# Designing a minibinder for chloroplast translation initiation factor IF-1

The target was the chloroplastic translation initiation factor IF-1.

Target sequence: MKKDSNLINAEGLVTESLSNGMFRVRLDNESEIIAYISGRIRQNCIRILPGDRVKVELSAYDLTRGRIVYRLRNKSANDEITF

Starting minibinder: SNEDEWRELMLETADLYDEIIMDLWARGKHKIAERYVQVRARFVDRQVAAARRIKRKGREASKEELDYLREAARTVRKVLEEGGEDEEFLRANQ

Co-folded model of the target and the binder:
């Protein structure tokens, strides 16, 4: 069984930069997690800031922790009201 | 290419650290996992800087430089297999 089969993809909004590669992310299902950036994001010097939308990979064994794997394009909240 | 191999070897080691981190999270060992987040970040930053230095000199990575990355992956894989709670390893790599 591949280790990737134990990962859950989710999207959310970065709410806080914590320390050395760790971030608080509010997922679209309204849960909050702590995540760090993937090696590919770090290698490419992509900066993650509060307010960014991100795609994260969560462990199926601990849904409060994850890894940020993509920085998504920001959308104007005024133009797209979502709850 | 030699540059592609460098990148793939570095990311392989980073992915192995990710497996350690996720396993530790699953076992409730959050403080130890946070140390690995920092160890991993330091590793990636060092290897990115080293790759840039090699490129600035206009040369390819030497066999020894690539072998270091292969050994790093082997070492981290062994740490993952042993559960990731080796304080000696953590101290040596923080």
């Amino acid at each position: 069984m591949k280790k990737d089969s134990n990962l859950i993809n989710a999207e959310g909004l970065v709410t806080e930069s914590l320390s050395n590669g760790m971030f608080r992310v509010r997922l679209d299902n309204e849960s909050e997690i702590i995540a760090y950036i993937s090696g590919r994001i770090r290698q490419n010097c992509i900066r993650i800031l509060p307010g960014d939308r991100v795609k994260v990979e969560l462990s199926a064994y601990d849904l409060t922790r994850g890894r940020i794997v993509y920085r998504l394009r920001n959308k104007s909240a005024n133009d797209e009201i979502t709850f | 290419s030699n540059e592609d191999e460098w990148r793939e070897l570095m990311l392989e080691t980073a992915d192995l650290y990710d497996e350690i981190i996720m396993d530790l999270w699953a076992r409730g060992k959050h403080k130890i996992a946070e140390r690995y987040v920092q160890v991993r970040a330091r590793f990636v930053d060092r290897q990115v800087a080293a790759a840039r230095r090699i490129k600035r000199k206009g040369r390819e990575a030497s066999k020894e430089e690539l072998d270091y990355l292969r050994e790093a992956a082997r070492t981290v894989r062994k740490v993952l297999e042993e559960g990731g709670e080796d304080e000696e390893f953590l101290r040596a790599n923080q």

Every structure and every effect on binding described here was computed, and none was measured.

## The binder's first helix

Let's begin with Asp18Glu/Leu80Ile. This candidate was predicted to bind far less tightly than the baseline, meaning the best design so far, here the starting sequence. In helix 1, Asp18 had hydrogen-bonded to the target's Tyr36, formed a salt bridge with its Arg67 and packed against both. Leu80, in helix 3, had no lasting contact. The variant could not be placed reliably. Glutamate's extra carbon may have disturbed a close polar fit, though the two substitutions were never separated.

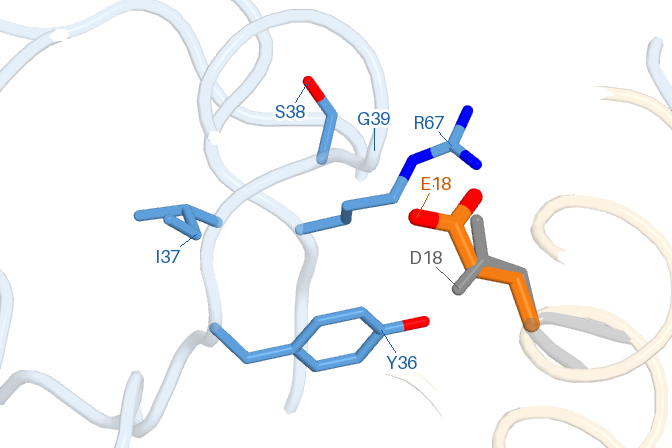
Asp18Glu laid onto the baseline pose near the target's Tyr36 and Arg67, with the old side chain gray, the new one orange and target residues blue. Throughout, dashed lines are the polar contacts of just the one model drawn; the discussion ignores those that don't recur across predictions.

Against the baseline, Glu19Gln, also in helix 1, likely tied on binding. Glutamate had formed a salt bridge with the target's Lys3, whereas neutral glutamine rested against Lys2. That charge pair near the chain's end seemed dispensable, and the baseline stayed.

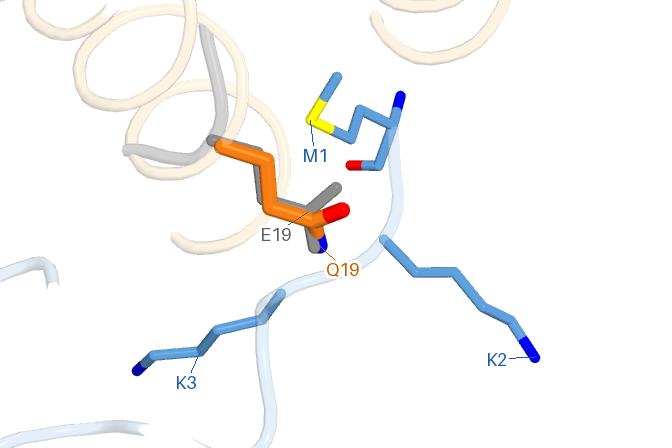
Glu19Gln beside the target's Met1, Lys2 and Lys3.

Predicted binding after Met10Leu was about the same. Both hydrophobic side chains lay against the target's Gln43, so leucine apparently did methionine's job. The binder's Leu11 also reached Gln43, while Glu19 lost Lys3. The substitution was not kept.

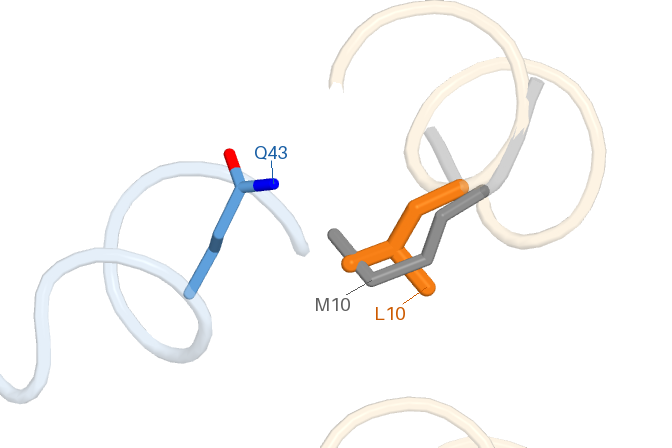
Met10Leu next to the target's Gln43.

One residue along, the Leu11Ile variant was expected to bind much less tightly than the baseline. Leucine had packed against Gly39 and Arg40 in a target helix, and isoleucine left no dependable pose. The two are equal in size, but isoleucine branches closer to the backbone, so shape may have mattered.

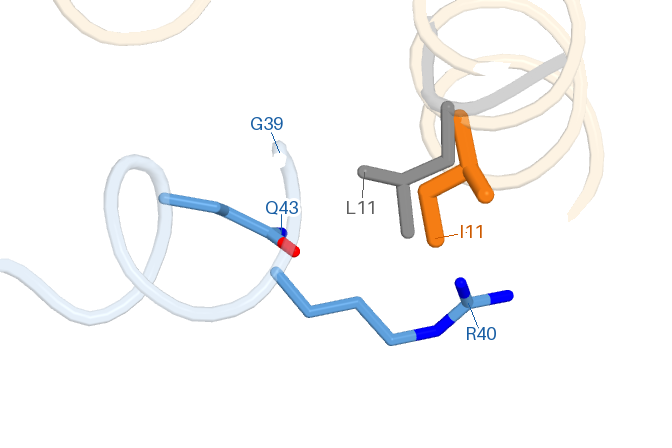
Leu11Ile laid onto the baseline pose by the target's Gly39, Arg40 and Gln43.

Against the baseline, Leu11Glu likely lost on binding. You might picture glutamate pairing with the target's Arg40, but no trustworthy arrangement emerged. Its charge was plausibly a poor replacement for leucine's nonpolar packing.

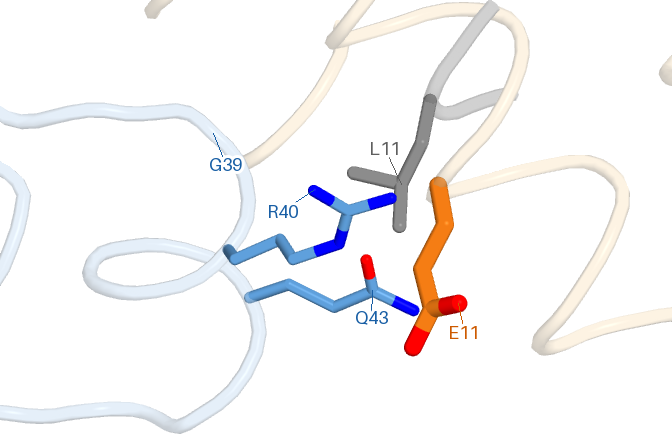
Leu11Glu with the target's Gly39, Arg40 and Gln43.

## Contacts across both helices

Computed binding after Asp45Glu, in helix 2, was far weaker. Aspartate had formed a salt bridge with the target's Arg42, and with glutamate the complex became uncertain. Since the charge was unchanged, I would suspect the longer reach.

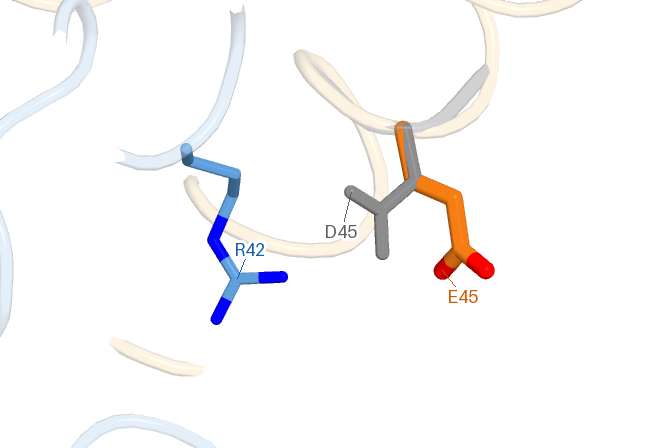
Asp45Glu laid onto the baseline pose opposite the target's Arg42.

Back in helix 1, the Leu11Phe variant was predicted to bind far less tightly than the baseline. Leucine's packing on the target's Gly39 and Arg40 again gave way to an unreliable pose. With a differently branched chain, an acid and a ring all disfavored, this spot seemed to need leucine's particular nonpolar shape.

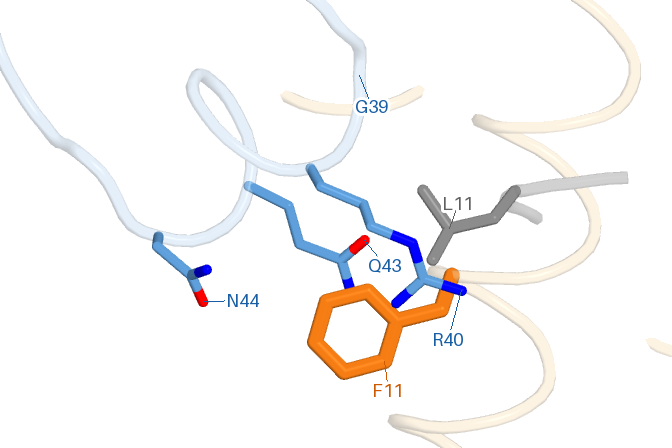
Leu11Phe among the target's Gly39, Arg40, Gln43 and Asn44.

Against the baseline, Glu19Gln/Trp25Lys likely lost heavily on binding. No convincing pose remained, and because Glu19Gln alone had been tolerated, suspicion fell on Trp25Lys. That tryptophan in helix 1 had covered the target's Tyr36, Asp62, Arg65 and Gly66. Lysine removed a broad ring and presumably brought a positive charge close to Arg65.

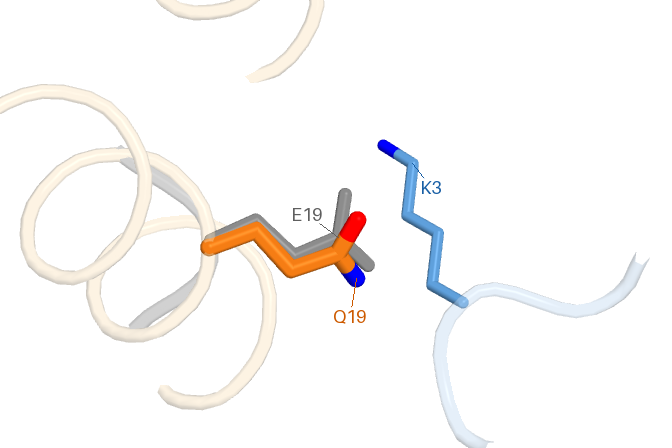
Glu19Gln laid onto the baseline pose near the target's Lys3.

Modelled binding after His30Gln/Val37Met, both in helix 2, was much weaker. His30 had hydrogen-bonded to the target's Asp62 and Arg65, and Val37 had sat against its Met22 and Tyr36. The variant had no well-defined placement. Altered hydrogen bonding or crowding by methionine could have been responsible, and the starting sequence remained the baseline.

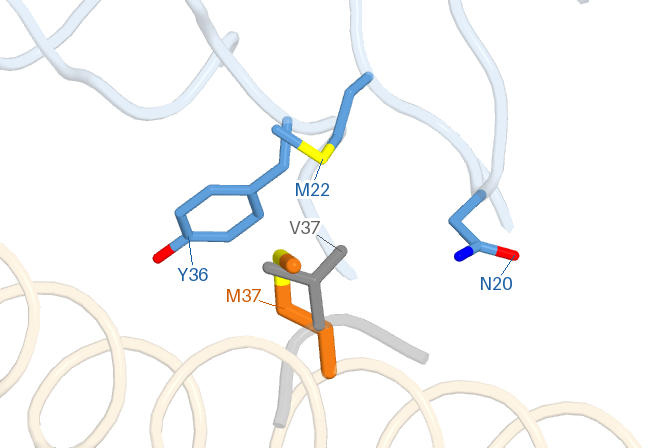
Val37Met near the target's Asn20, Met22 and Tyr36.

## Around the target's Gly39

The Arg40Gln variant was predicted to bind far more tightly than the baseline. The binder's Arg40, in helix 2, had packed on the target's Tyr36 and hydrogen-bonded to the backbone of Ile37, but it also sat near the target's positively charged Arg42 and Arg67. Glutamine only grazed the stretch from Tyr36 to Gly39. Relief of repulsion probably outweighed the contacts given up.

Other contacts shifted too. The binder's Leu11 traded the target's Gly39 for Gln43, its Met22 reached Leu58, and its Trp25 reached the target's Met22, while Arg7 and Glu19 lost their packing. This candidate became the baseline.

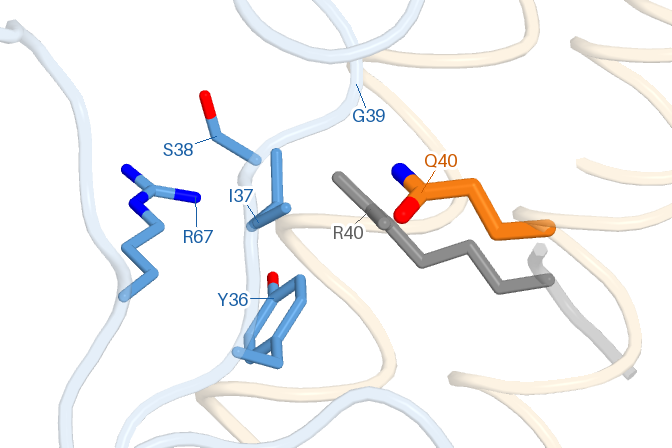
Arg40Gln beside the target's Tyr36, Ile37, Ser38, Gly39 and Arg67.

Against that new baseline, Ala14Ile likely won on binding. Alanine, in helix 1, had scarcely reached the target's Gly39, whereas isoleucine packed against both Gly39 and Gln43. Glycine has no side chain, so a larger hydrophobic residue plausibly filled the space above it. The binder's His30 also gained packing on Arg65, and Ile14 was carried forward.

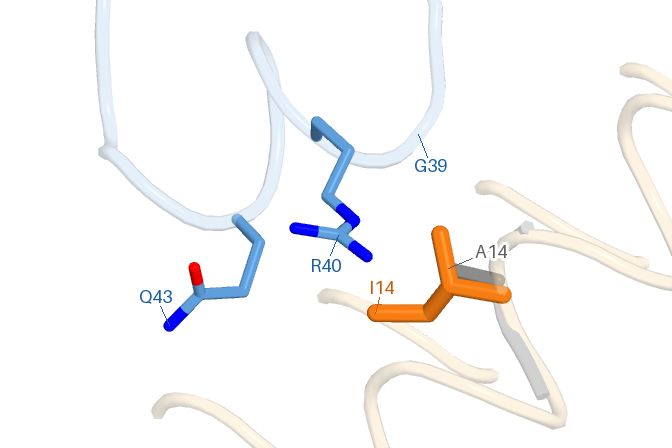
Ala14Ile facing the target's Gly39, Arg40 and Gln43.

Predicted binding after Val44Gln was weaker. Valine, in helix 2, had rested on the target's Arg42 and Gln43. Glutamine kept the Arg42 contact and hydrogen-bonded to Gln43 and the backbone of Gly39, but the binder's Val48 lost Gln43 and its Glu34 lost the target's Met22. Polar groups give up water to form such bonds, and these apparently did not repay that cost and the lost packing. Valine stayed.

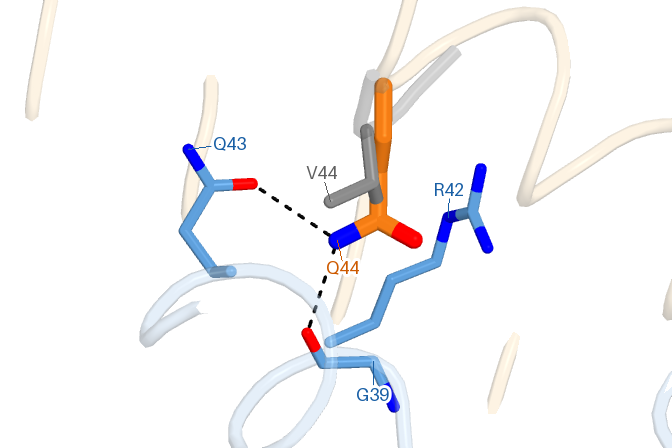
Val44Gln with the target's Gly39, Arg42 and Gln43.

## The aromatic patch and the edges of the site

The Trp25Phe/Thr75Ser variant was expected to bind more tightly than the baseline. Tryptophan had touched the target's Met22, Tyr36, Arg65 and Gly66, while phenylalanine kept just Tyr36 and Arg65. Position 75, in helix 3, made no regular contact either way. Elsewhere, the binder's Gln38 gained the target's Asn20 and its Met22 lost Ser59. The smaller ring may have seated better, but the contacts did not explain the gain and neither substitution was tested alone. Both entered the baseline.

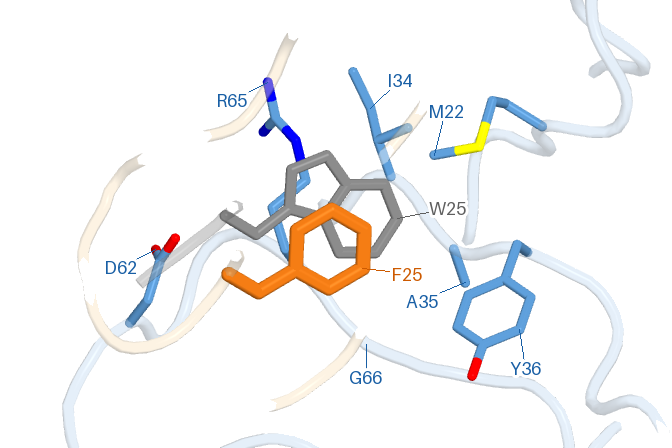
Trp25Phe near the target's Met22, Tyr36, Asp62, Arg65 and Gly66.

Against the baseline, Arg52Asp likely tied on binding. This arginine in helix 2 had only brushed the target's Cys45, and aspartate found no stable partner. The binder's Glu34 gained a hydrogen bond to the target's Asn20 as Gln38 lost touch with it. Reversing a charge this far out seemed to matter little, and the baseline stood.

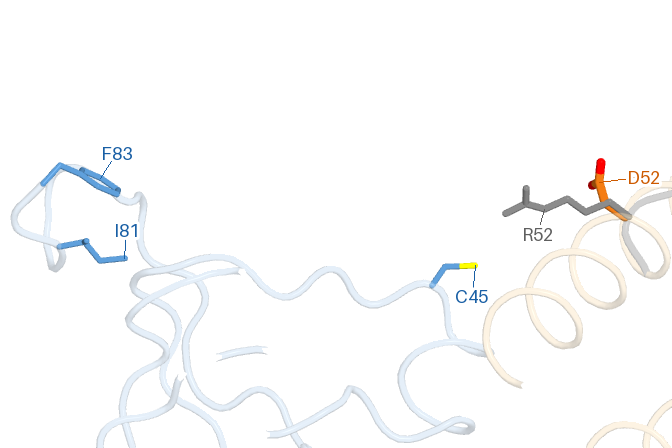
Arg52Asp with the target's Cys45, Ile81 and Phe83.

Computed binding after Asp15Thr/Met22Phe, both in helix 1, was weaker. Asp15, originally paired with the target's Arg67, by now formed a salt bridge with the target's Arg40, and threonine lost it. The binder's Met22 had packed on Leu58, Gly66 and Arg67, whereas phenylalanine spread over Leu7, Glu57, Leu58, Ser59 and Arg67.

Meanwhile, the binder's Met10 and Leu11 lost Gln43, and Asp18 exchanged its hydrogen bond to Tyr36 for a backbone-mediated one with Arg67. The missing charge or the bulkier ring could have shifted the helix, and neither was retained.

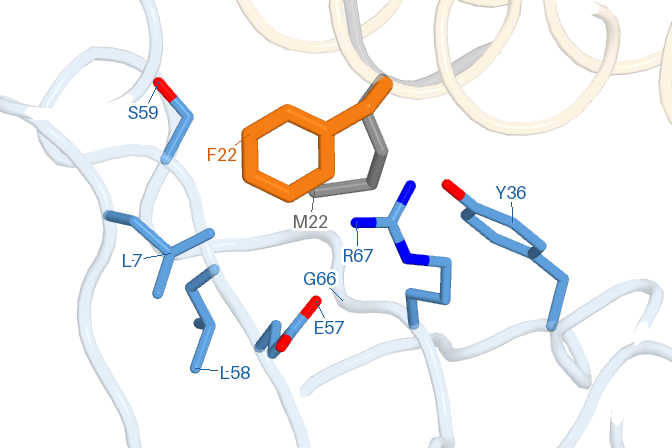
Met22Phe against the target's Leu7, Glu57, Leu58, Ser59 and Arg67.

The Phe25Trp/Arg52Gly variant was predicted to bind less tightly than the baseline. Tryptophan regained the target's Met22 and Gly66, while the binder's Met22 lost Gly66. Glycine gave up arginine's faint contact with Cys45. The result fitted a preference for phenylalanine at 25, but glycine could also have loosened helix 2. The pair was dropped.

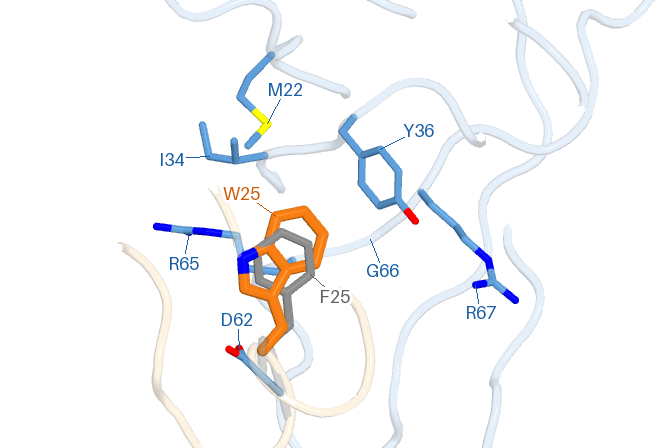
Phe25Trp beside the target's Met22, Tyr36, Arg65 and Gly66.

Against the baseline, Ala41Met/Arg52Lys, both in helix 2, likely tied on binding. Methionine kept alanine's contact with the target's Arg42 and extended to Gly21, while lysine had no persistent partner. The binder's Asp18 gained packing on Tyr36. There seemed to be room at 41 but no evident reward for filling it, so the baseline held.

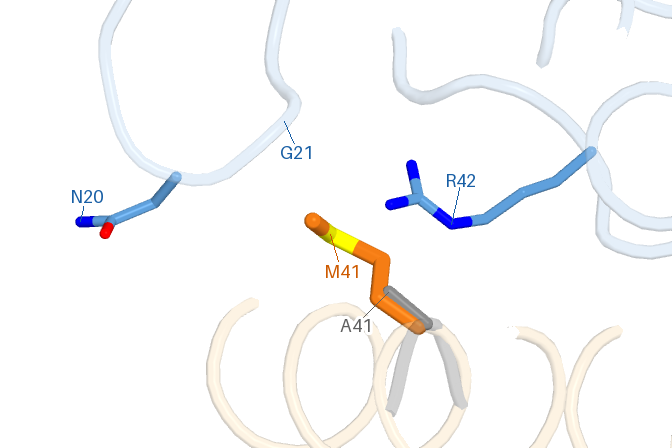
Ala41Met near the target's Asn20, Gly21 and Arg42.

Modelled binding after Gln40Ser/Val44Ile was about the same. Serine lost glutamine's light touch on the target. Isoleucine kept valine's packing on the target's Arg42 and Gln43 and added Gly39, and the binder's Asp18 again packed on Tyr36. Unless the two effects cancelled, this suggested that position 40 mainly needed to be rid of arginine and that 44 accepted a slightly larger hydrophobic residue. Neither was adopted.

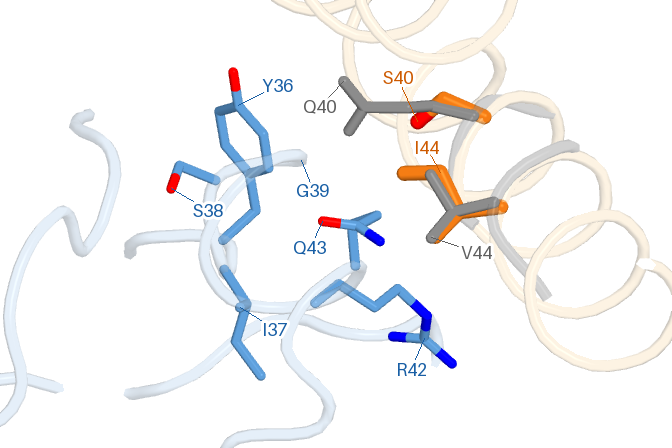
Gln40Ser/Val44Ile along the target's Tyr36, Gly39, Arg42 and Gln43.

## The interface as a whole

The best design carried Ala14Ile/Trp25Phe/Arg40Gln/Thr75Ser. It had a confidently modelled interface and was predicted to bind far more tightly than the starting minibinder.

Its sequence was: SNEDEWRELMLETIDLYDEIIMDLFARGKHKIAERYVQVQARFVDRQVAAARRIKRKGREASKEELDYLREAARSVRKVLEEGGEDEEFLRANQ

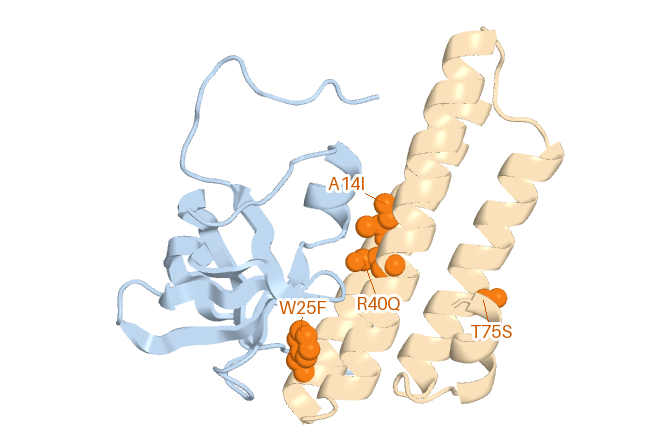
The whole final complex, with the target pale blue, the binder pale orange and the side chains that differ from the start shown as orange spheres.

So what did this target want? Against its helix bearing Gly39 and Gln43, the predictions favored fitted nonpolar side chains: leucine at binder position 11, isoleucine at 14, methionine or leucine at 10, and valine or possibly isoleucine at 44. Around the target's Tyr36, they favored an aromatic residue at 25, probably phenylalanine, supported by the binder's Ile21 and Val37. The binder's Met22 and His30 extended the interface toward the target's Leu58 and Asp62, though neither was changed alone.

The favored design also placed short acids at this arginine-rich site. Asp45 paired with the target's Arg42, Asp15 paired with the target's Arg40, and Asp18 hydrogen-bonded to Tyr36 and the Gly39 backbone. The evidence was most direct for Asp45. Binder position 40 did better with a neutral residue, while the charges at 19 and 52 mattered little.

The predictions argued against arginine at binder position 40, lysine at 25, glutamine at 44, and even conservative swaps at 11 and 45. Above all, they favored matching shape and charge to this surface, since extra contacts alone did not reliably improve predicted binding.